Designing a minibinder against a GntR-type protein

How does a small protein grip a surface that is both greasy and charged? This site, on an HTH GntR-type domain-containing protein from Actinomycetes, mixes tryptophan, valine and proline with arginine and acidic residues. A binder has to cover the nonpolar patches without stranding charges away from water. All structures and binding outcomes here come from computer prediction, not measurement.

Target sequence: MQVDDTRPIWVQLVEEFRRRIVTGQWAPESRVPSVRELAQEAGVNPNTVQRALTELDRTGLTATERTAGRFVAAGAGTVEAIRRELAMGAARAYRDDAAAVGLNLDQAVDLLTECWPGAHGAGAGDHDDNQDDSDEH

Starting binder, 65 residues: SPYMSDADIFDEFERFLKEEGYDFTLLQLYKNFSELFPELGLERLNAMSEEERKAAYRAVVEARQ

Co-folded model of the target and the binder:
């Protein structure tokens, strides 16, 4: 990951680790990599990683088992809430950018539909976007 | 008062938000907390009194409203 030195590193790690849980890179109930492994991966001080993982424990995303290590503890409802929060942030950013260049809602939605790949990960076929019937005056 | 780490500032910031009645998600909390640092930084925050820090916290949060 790329680290912004102008902001607290442990907060950036918290944000990255939350993304890993939401995307399933760290699967439910799976073992979280060790502090040493994460520090080596991110190129940061182990104490900084420890602070970030302590925050994940405090917020219920991970849990420590004294002899077994740390595990993903976020339930499906928690994961879904975080996913929605992240997706809404992106949607608001897109809305603002589209409005700044003069698009209205219909135009912004059409453009998003046009650039959307034919499949979205494992969700292929859960949306039919090969016909636009809403082109009305 | 003792030197405050960024974790100590975070604890103070989160407590301030609760006392003021802000209802932020964790993502909003982390984002607003991080915004304190490019302009002020840990050294300047430590040079402030608690009341000066609270004023800075309010300013950051209100700029994002």
């Amino acid at each position: 990951m790329q680290v912004d030195d102008t902001r607290p590193i442990w907060v950036q790690l918290v944000e990255e680790f939350r993304r890993r849980i939401v995307t399933g890179q760290w699967a439910p109930e799976s073992r979280v990599p060790s502090v040493r492994e994460l520090a080596q991966e991110a190129g940061v001080n182990p104490n900084t990683v420890q602070r970030a993982l302590t925050e994940l424990d405090r917020t219920g995303l991970t849990a420590t088992e004294r002899t077994a290590g740390r595990f993903v503890a976020a339930g499906a409802g928690t994961v879904e809430a975080i996913r929605r929060e992240l997706a809404m942030g992106a949607a608001r950013a897109y809305r603002d950018d589209a409005a700044a260049v003069g698009l209205n809602l219909d135009q912004a939605v059409d453009l998003l539909t046009e650039c959307w790949p034919g499949a979205h990960g494992a969700g292929a076929g859960d949306h039919d976007d090969n016909q636009d019937d809403s082109d009305e005056h | 008062s003792p030197y405050m780490s960024d974790a100590d500032i975070f604890d103070e910031f989160e407590r301030f938000l609760k006392e003021e009645g802000y209802d932020f998600t964790l993502l909003q909390l982390y984002k607003n907390f991080s915004e304190l640092f490019p302009e002020l930084g840990l050294e300047r925050l430590n040079a402030m009194s608690e009341e000066e820090r609270k004023a800075a916290y309010r300013a950051v949060v209100e700029a994002r409203q």

The binder's helix 1 faces target P8, W10, R51 and R58. Its helix 2 runs from target E85 and L86, past E55 and V14, to the loop holding R7 and P8. Each trial mutates the current lead and is compared with it, beginning with the starting design.

1. Would T25->Y with F33->V be considered an affinity-maturing change? Result: No, predicted affinity erodes sharply. Binder T25, in a loop, hydrogen-bonds to target E85, while F33 on helix 2 covers target P8 and V11. The variant cannot be placed reliably on the target. Tyrosine may be too large and valine too small, but either mutation could be responsible. Both are dropped.

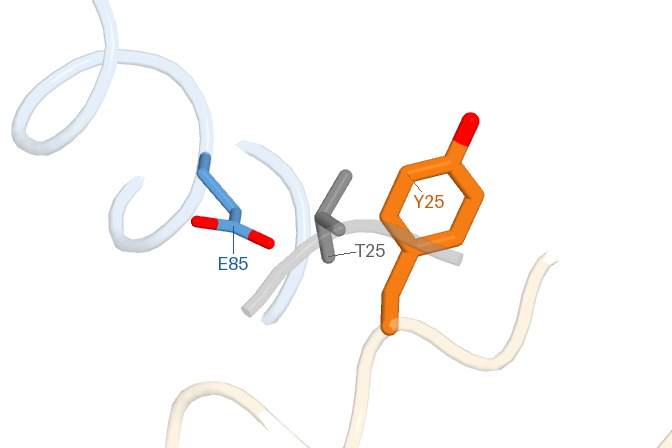
T25->Y near target E85, with the variant laid onto the earlier design's pose; close-ups show old side chains in gray, new ones in orange and target residues in blue. Throughout, dashed lines are the polar contacts of just the one model drawn; only those that persist from model to model count as bonds in the text.

2. After F37->Y and P38->R, does the binder bind more or less avidly? Result: More avidly, the prediction suggests. On helix 2, F37 touches only target P8, whereas tyrosine spans T6, R7 and P8. Arginine trades proline's contact with target R7 for a salt bridge to D4 and a hydrogen bond to T6, though it sits near R7's like charge. Elsewhere, binder D11 pairs with target R51, binder K18 nears target R58, and binder Y30 loses touch with target V11. Fuller coverage of the target loop plausibly helps, though the mutations cannot be credited separately. Both enter the current lead.

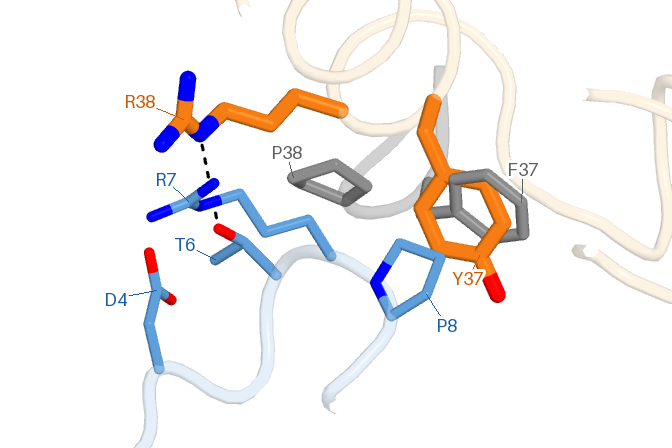
F37->Y and P38->R beside target D4, T6, R7 and P8.

3. What's the verdict on F10->L? Result: Strongly unfavourable, with much weaker predicted binding. Binder F10, on helix 1, rests against target W10, and with leucine no dependable binding mode emerges. Leucine is also hydrophobic, so the broad, flat aromatic face probably matters. F10 stays.

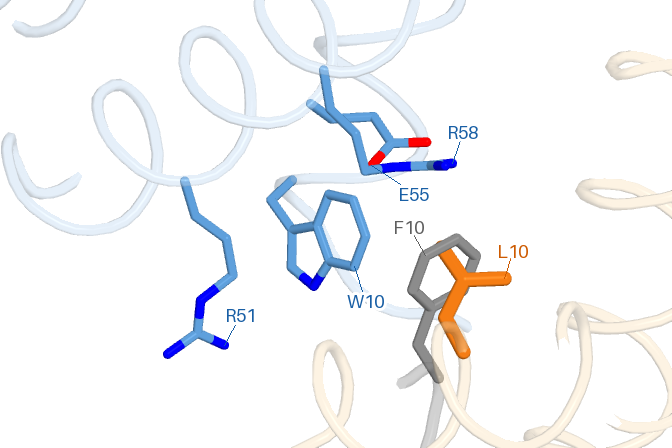
F10->L with target W10, R51, E55 and R58.

4. Does K31->A count as affinity maturation? Result: Yes, predicted affinity rises. Neither lysine nor alanine at this helix 2 position touches the target consistently, so contacts do not explain the gain. Alanine's preference for helices is one possible reason. A31 joins the current lead.

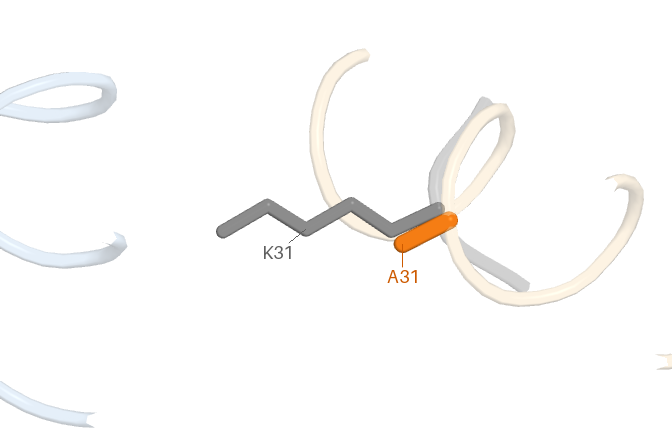
K31->A, with no target residue close enough to be drawn.

5. With S34->N and R38->M, is binding more or less avid? Result: Far less avid, by prediction. On helix 2, S34 hydrogen-bonds to target R7, and R38 engages target D4 and T6. The variant's position on the target becomes uncertain. Methionine cannot form a salt bridge, and asparagine may fit serine's space poorly, but their effects are entangled. Neither is kept.

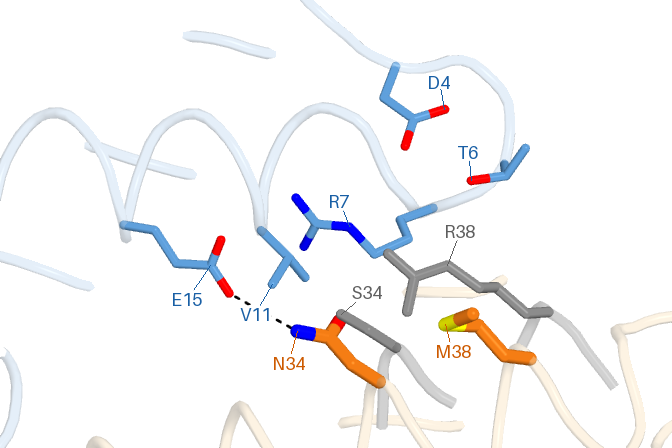
S34->N and R38->M with target D4, T6, R7, V11 and E15.

6. What's the verdict on D11->E with Y30->F? Result: Unfavourable, with a large predicted loss of binding. Binder D11 on helix 1 forms a salt bridge with target R51. Y30 on helix 2 lies against target V14, R18 and E55, hydrogen-bonding to E55. The variant yields no trustworthy complex. Lengthening the acid, removing the hydroxyl, or both could be the cause. The current lead stands.

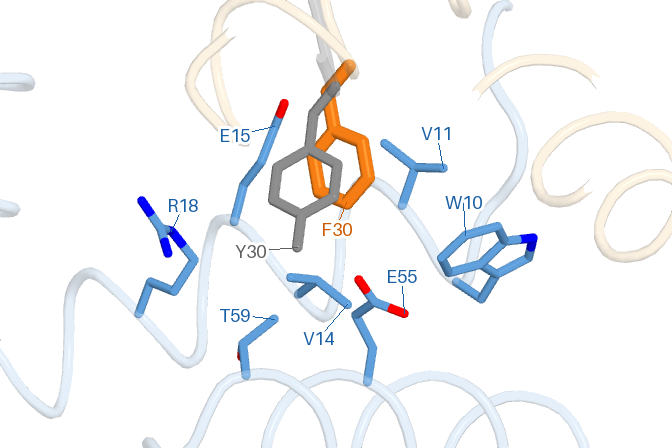
Y30->F among target W10, V11, V14, E15, R18, E55 and T59.

7. Would L26->M be considered affinity-maturing? Result: Yes, modelled affinity improves. At this helix 2 position, both leucine and methionine touch target T59. The unbranched, flexible methionine may settle more comfortably, but the contacts show no clear reason. M26 is carried forward.

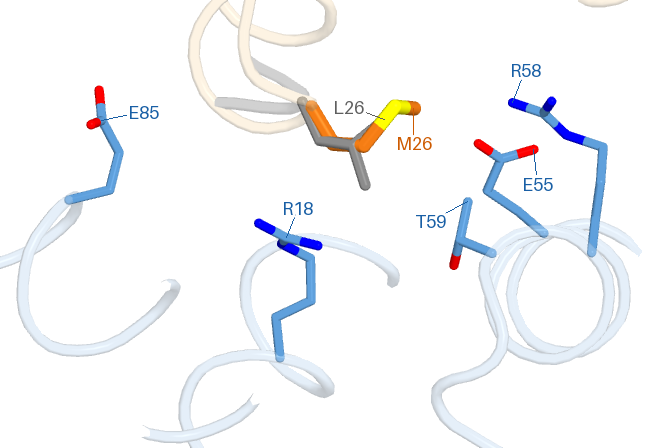
L26->M with target R18, E55, R58, T59 and E85.

8. After L27->S, does the binder hold on more or less avidly? Result: More avidly, according to the model. Leucine on helix 2 leans against target E85 and L86. Serine gives up L86 but hydrogen-bonds to target R18 and E85, with a backbone hydrogen bond to E85 as well. A small hydroxyl group appears to suit these charged neighbours better than a greasy side chain. S27 enters the current lead.

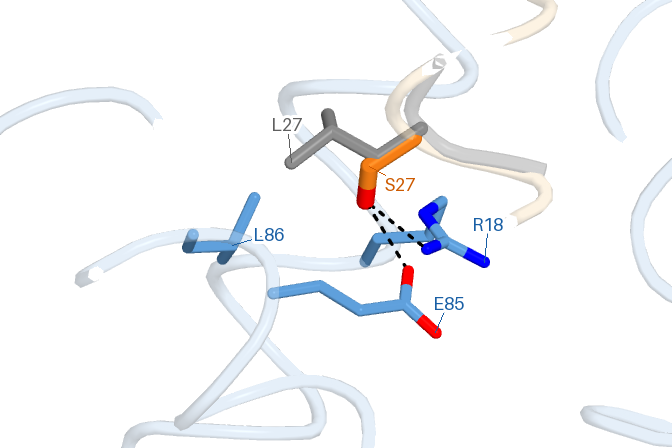
L27->S beside target R18, E85 and L86.

9. What's the verdict on R38->K? Result: Neutral, with predicted binding about the same. Lysine still touches target T6 and sits near R7, but loses the salt bridge to D4 and the hydrogen bond to T6. Those particular bonds therefore seem dispensable, at least while the side chain stays long and positive. The current lead keeps R38.

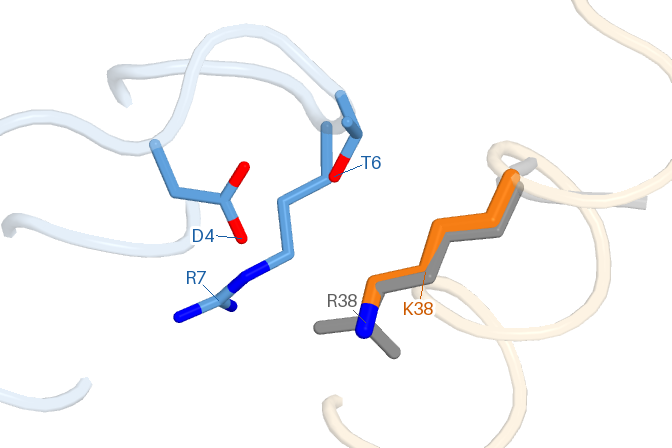
R38->K near target D4, T6 and R7.

10. Do F33->Q and R38->W mature affinity? Result: No, computed affinity falls steeply. Binder F33 covers target P8 and V11, whereas glutamine only grazes V11. Tryptophan keeps contact with target T6 but loses arginine's polar bonds and charge. Uncovering a nonpolar patch and removing the charge could each contribute. Both mutations are discarded.

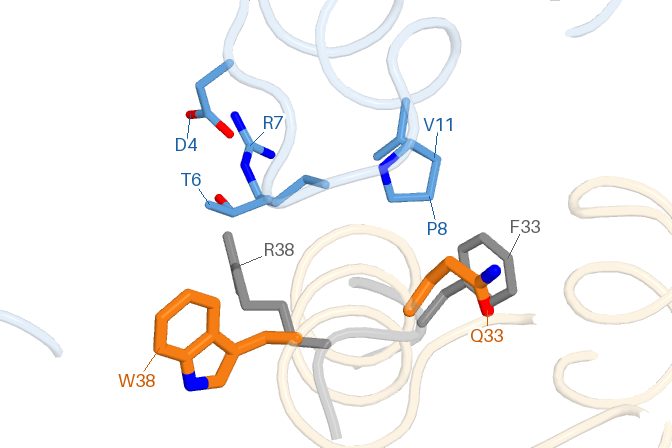
F33->Q and R38->W with target D4, T6, R7, P8 and V11.

11. Does Y37->N make binding more or less avid? Result: Much less avid, the prediction indicates. Tyrosine spans target T6, R7 and P8, but asparagine reaches only P8, and neighbouring binder R38 no longer rests against T6. The large ring seems to support this whole end of the interface. Y37 stays.

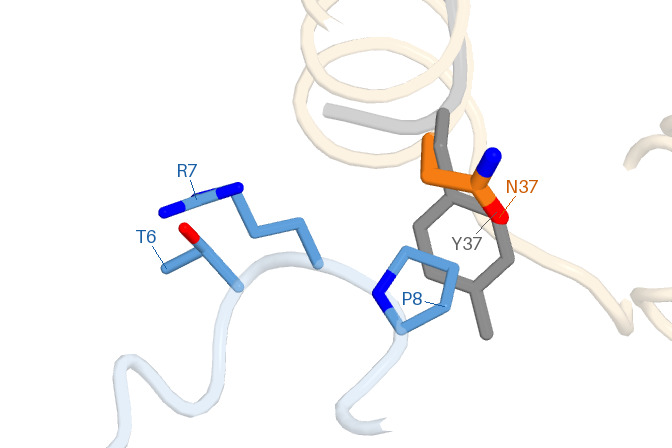
Y37->N against target T6, R7 and P8.

12. What's the verdict on F10->Y with Y30->W? Result: Unfavourable, with far weaker modelled binding. Tyrosine at binder position 10 keeps target W10 and adds hydrogen bonds to E55 and R58. Tryptophan retains Y30's partners, including the hydrogen bond to E55. Elsewhere, however, binder A7 loses target R51, T25 no longer rests against E85, and S27 loses its bond to R18. The extra bulk from one or both rings may shift the binder, costing more than the new bonds repay. Neither is kept.

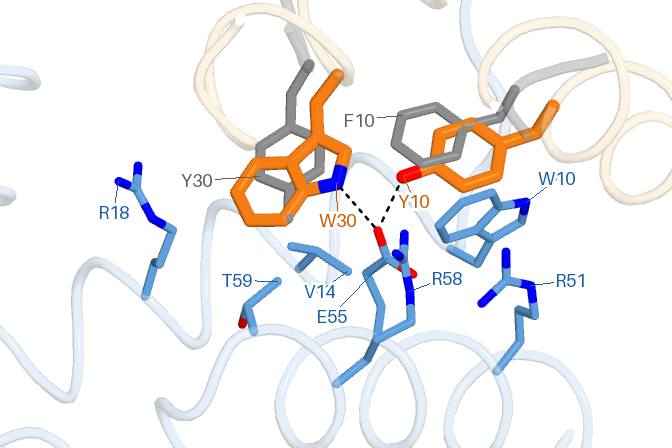
F10->Y and Y30->W among target W10, V14, R18, R51, E55, R58 and T59.

13. Is K18->R an affinity-maturing change? Result: No, predicted affinity stays essentially flat. Binder K18 on helix 1 sits near the like charge of target R58, while arginine makes no lasting target contact. Neither supplies an attractive contact, which may explain the tie. K18 remains.

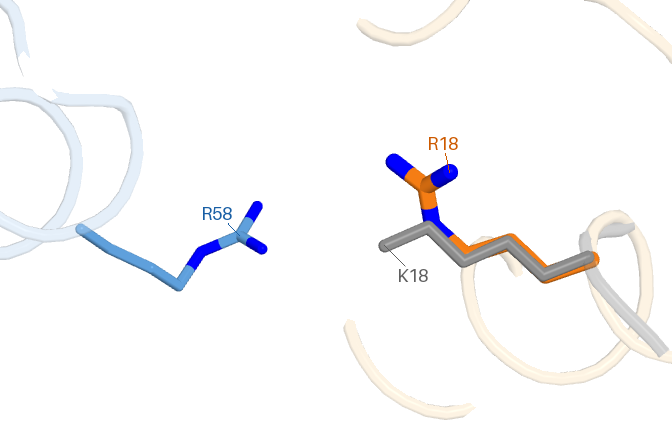
Binder K18->R with target R58.

14. After D6->F, does the binder bind more or less avidly? Result: Far less avidly, the model suggests. Binder D6 on helix 1 touches target P8 and hydrogen-bonds to W10. With phenylalanine, the prediction cannot settle on a placement. A ring might look suitable beside proline and tryptophan, but it is bulkier and cannot replace that hydrogen bond. D6 stays.

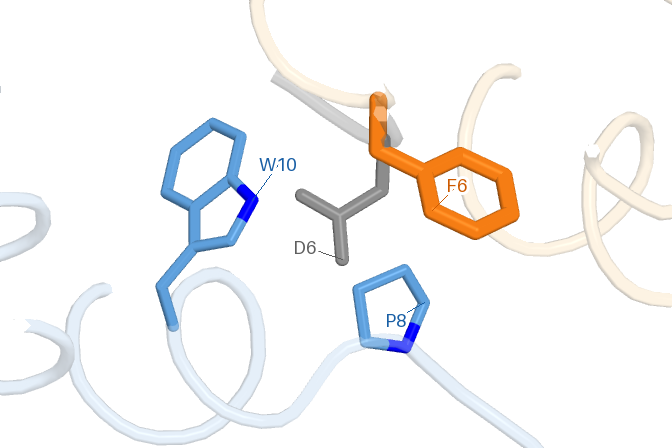
D6->F beside target P8 and W10.

15. What's the verdict on D6->M? Result: Unfavourable, with predicted binding greatly weakened. Methionine keeps contact with target P8 but loses the hydrogen bond to W10. Binder A7 and D11 also lose their contacts with target R51, and R38 its salt bridge to D4. Taken with phenylalanine, this suggests that a short hydrogen-bond acceptor here helps position the binder. The mutation is dropped.

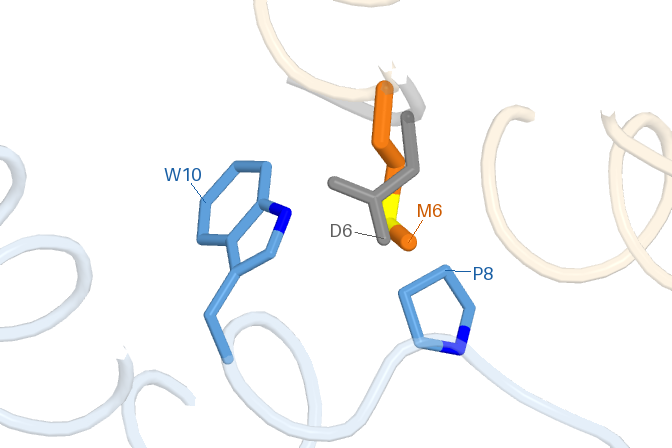
D6->M beside target P8 and W10.

16. Would R38->Y be considered affinity-maturing? Result: No, it erodes predicted affinity. Tyrosine touches target T6 but lacks arginine's salt bridge to D4 and hydrogen bond to T6. Lysine loses those bonds too without a clear penalty, so the likelier cause is the missing positive charge or the stiffer, bulkier shape. R38 stays.

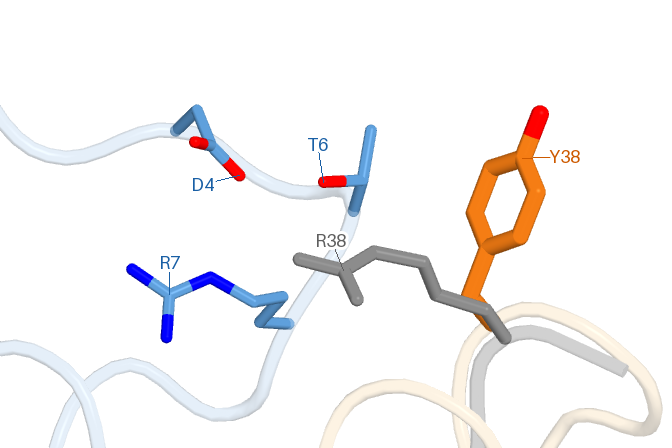
R38->Y near target D4, T6 and R7.

17. With S27->T, is binding more or less avid? Result: Apparently neither; predicted binding looks about unchanged. Threonine still hydrogen-bonds to target R18 and E85, though the backbone bond to E85 disappears. The shared hydroxyl is probably what counts. The current lead keeps S27.

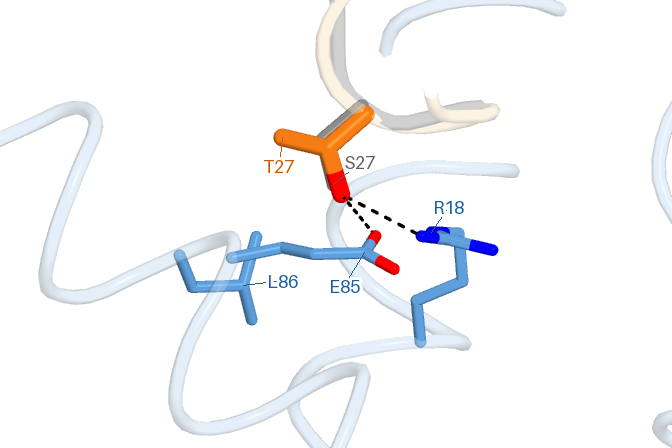
S27->T with target R18, E85 and L86.

The best design overall is the one from trial 8, carrying L26->M, L27->S, K31->A, F37->Y and P38->R. It is predicted to bind far better than the starting design, with a confidently modelled interface.

Final sequence: SPYMSDADIFDEFERFLKEEGYDFTMSQLYANFSELYRELGLERLNAMSEEERKAAYRAVVEARQ

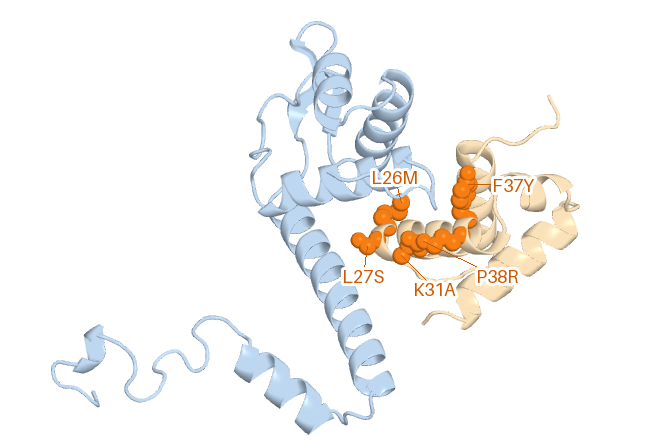
The final complex, with the target in pale blue, the binder in pale orange and side chains that differ from the start as orange spheres.

What does this target want from a binder? Around target W10, the predictions favor a short acid at binder position 6 to accept a hydrogen bond, and phenylalanine at 10 to supply a flat face. Along the target loop, they favor tyrosine at 37 and a long, positive side chain at 38, either arginine or lysine. Beside target R18 and E85, they favor a small hydroxyl-bearing residue at 27, serine or threonine. Methionine at 26 and alanine at 31 are also preferred, although neither makes a steady target contact in the final model.

The rest of the modelled interface includes binder Y30 against target V14, R18 and E55, F33 over P8 and V11, S34 at R7, and T25 at E85. Binder D11 and E14 form salt bridges with target R51 and R58. These are sensible to keep, though E14 is untested and the others are changed only in pairs.

The predictions argue against hydrophobic replacements at binder position 6, smaller non-aromatic side chains at 10 or 37, an aromatic ring at 38, and enlarging the rings at 10 and 30 together.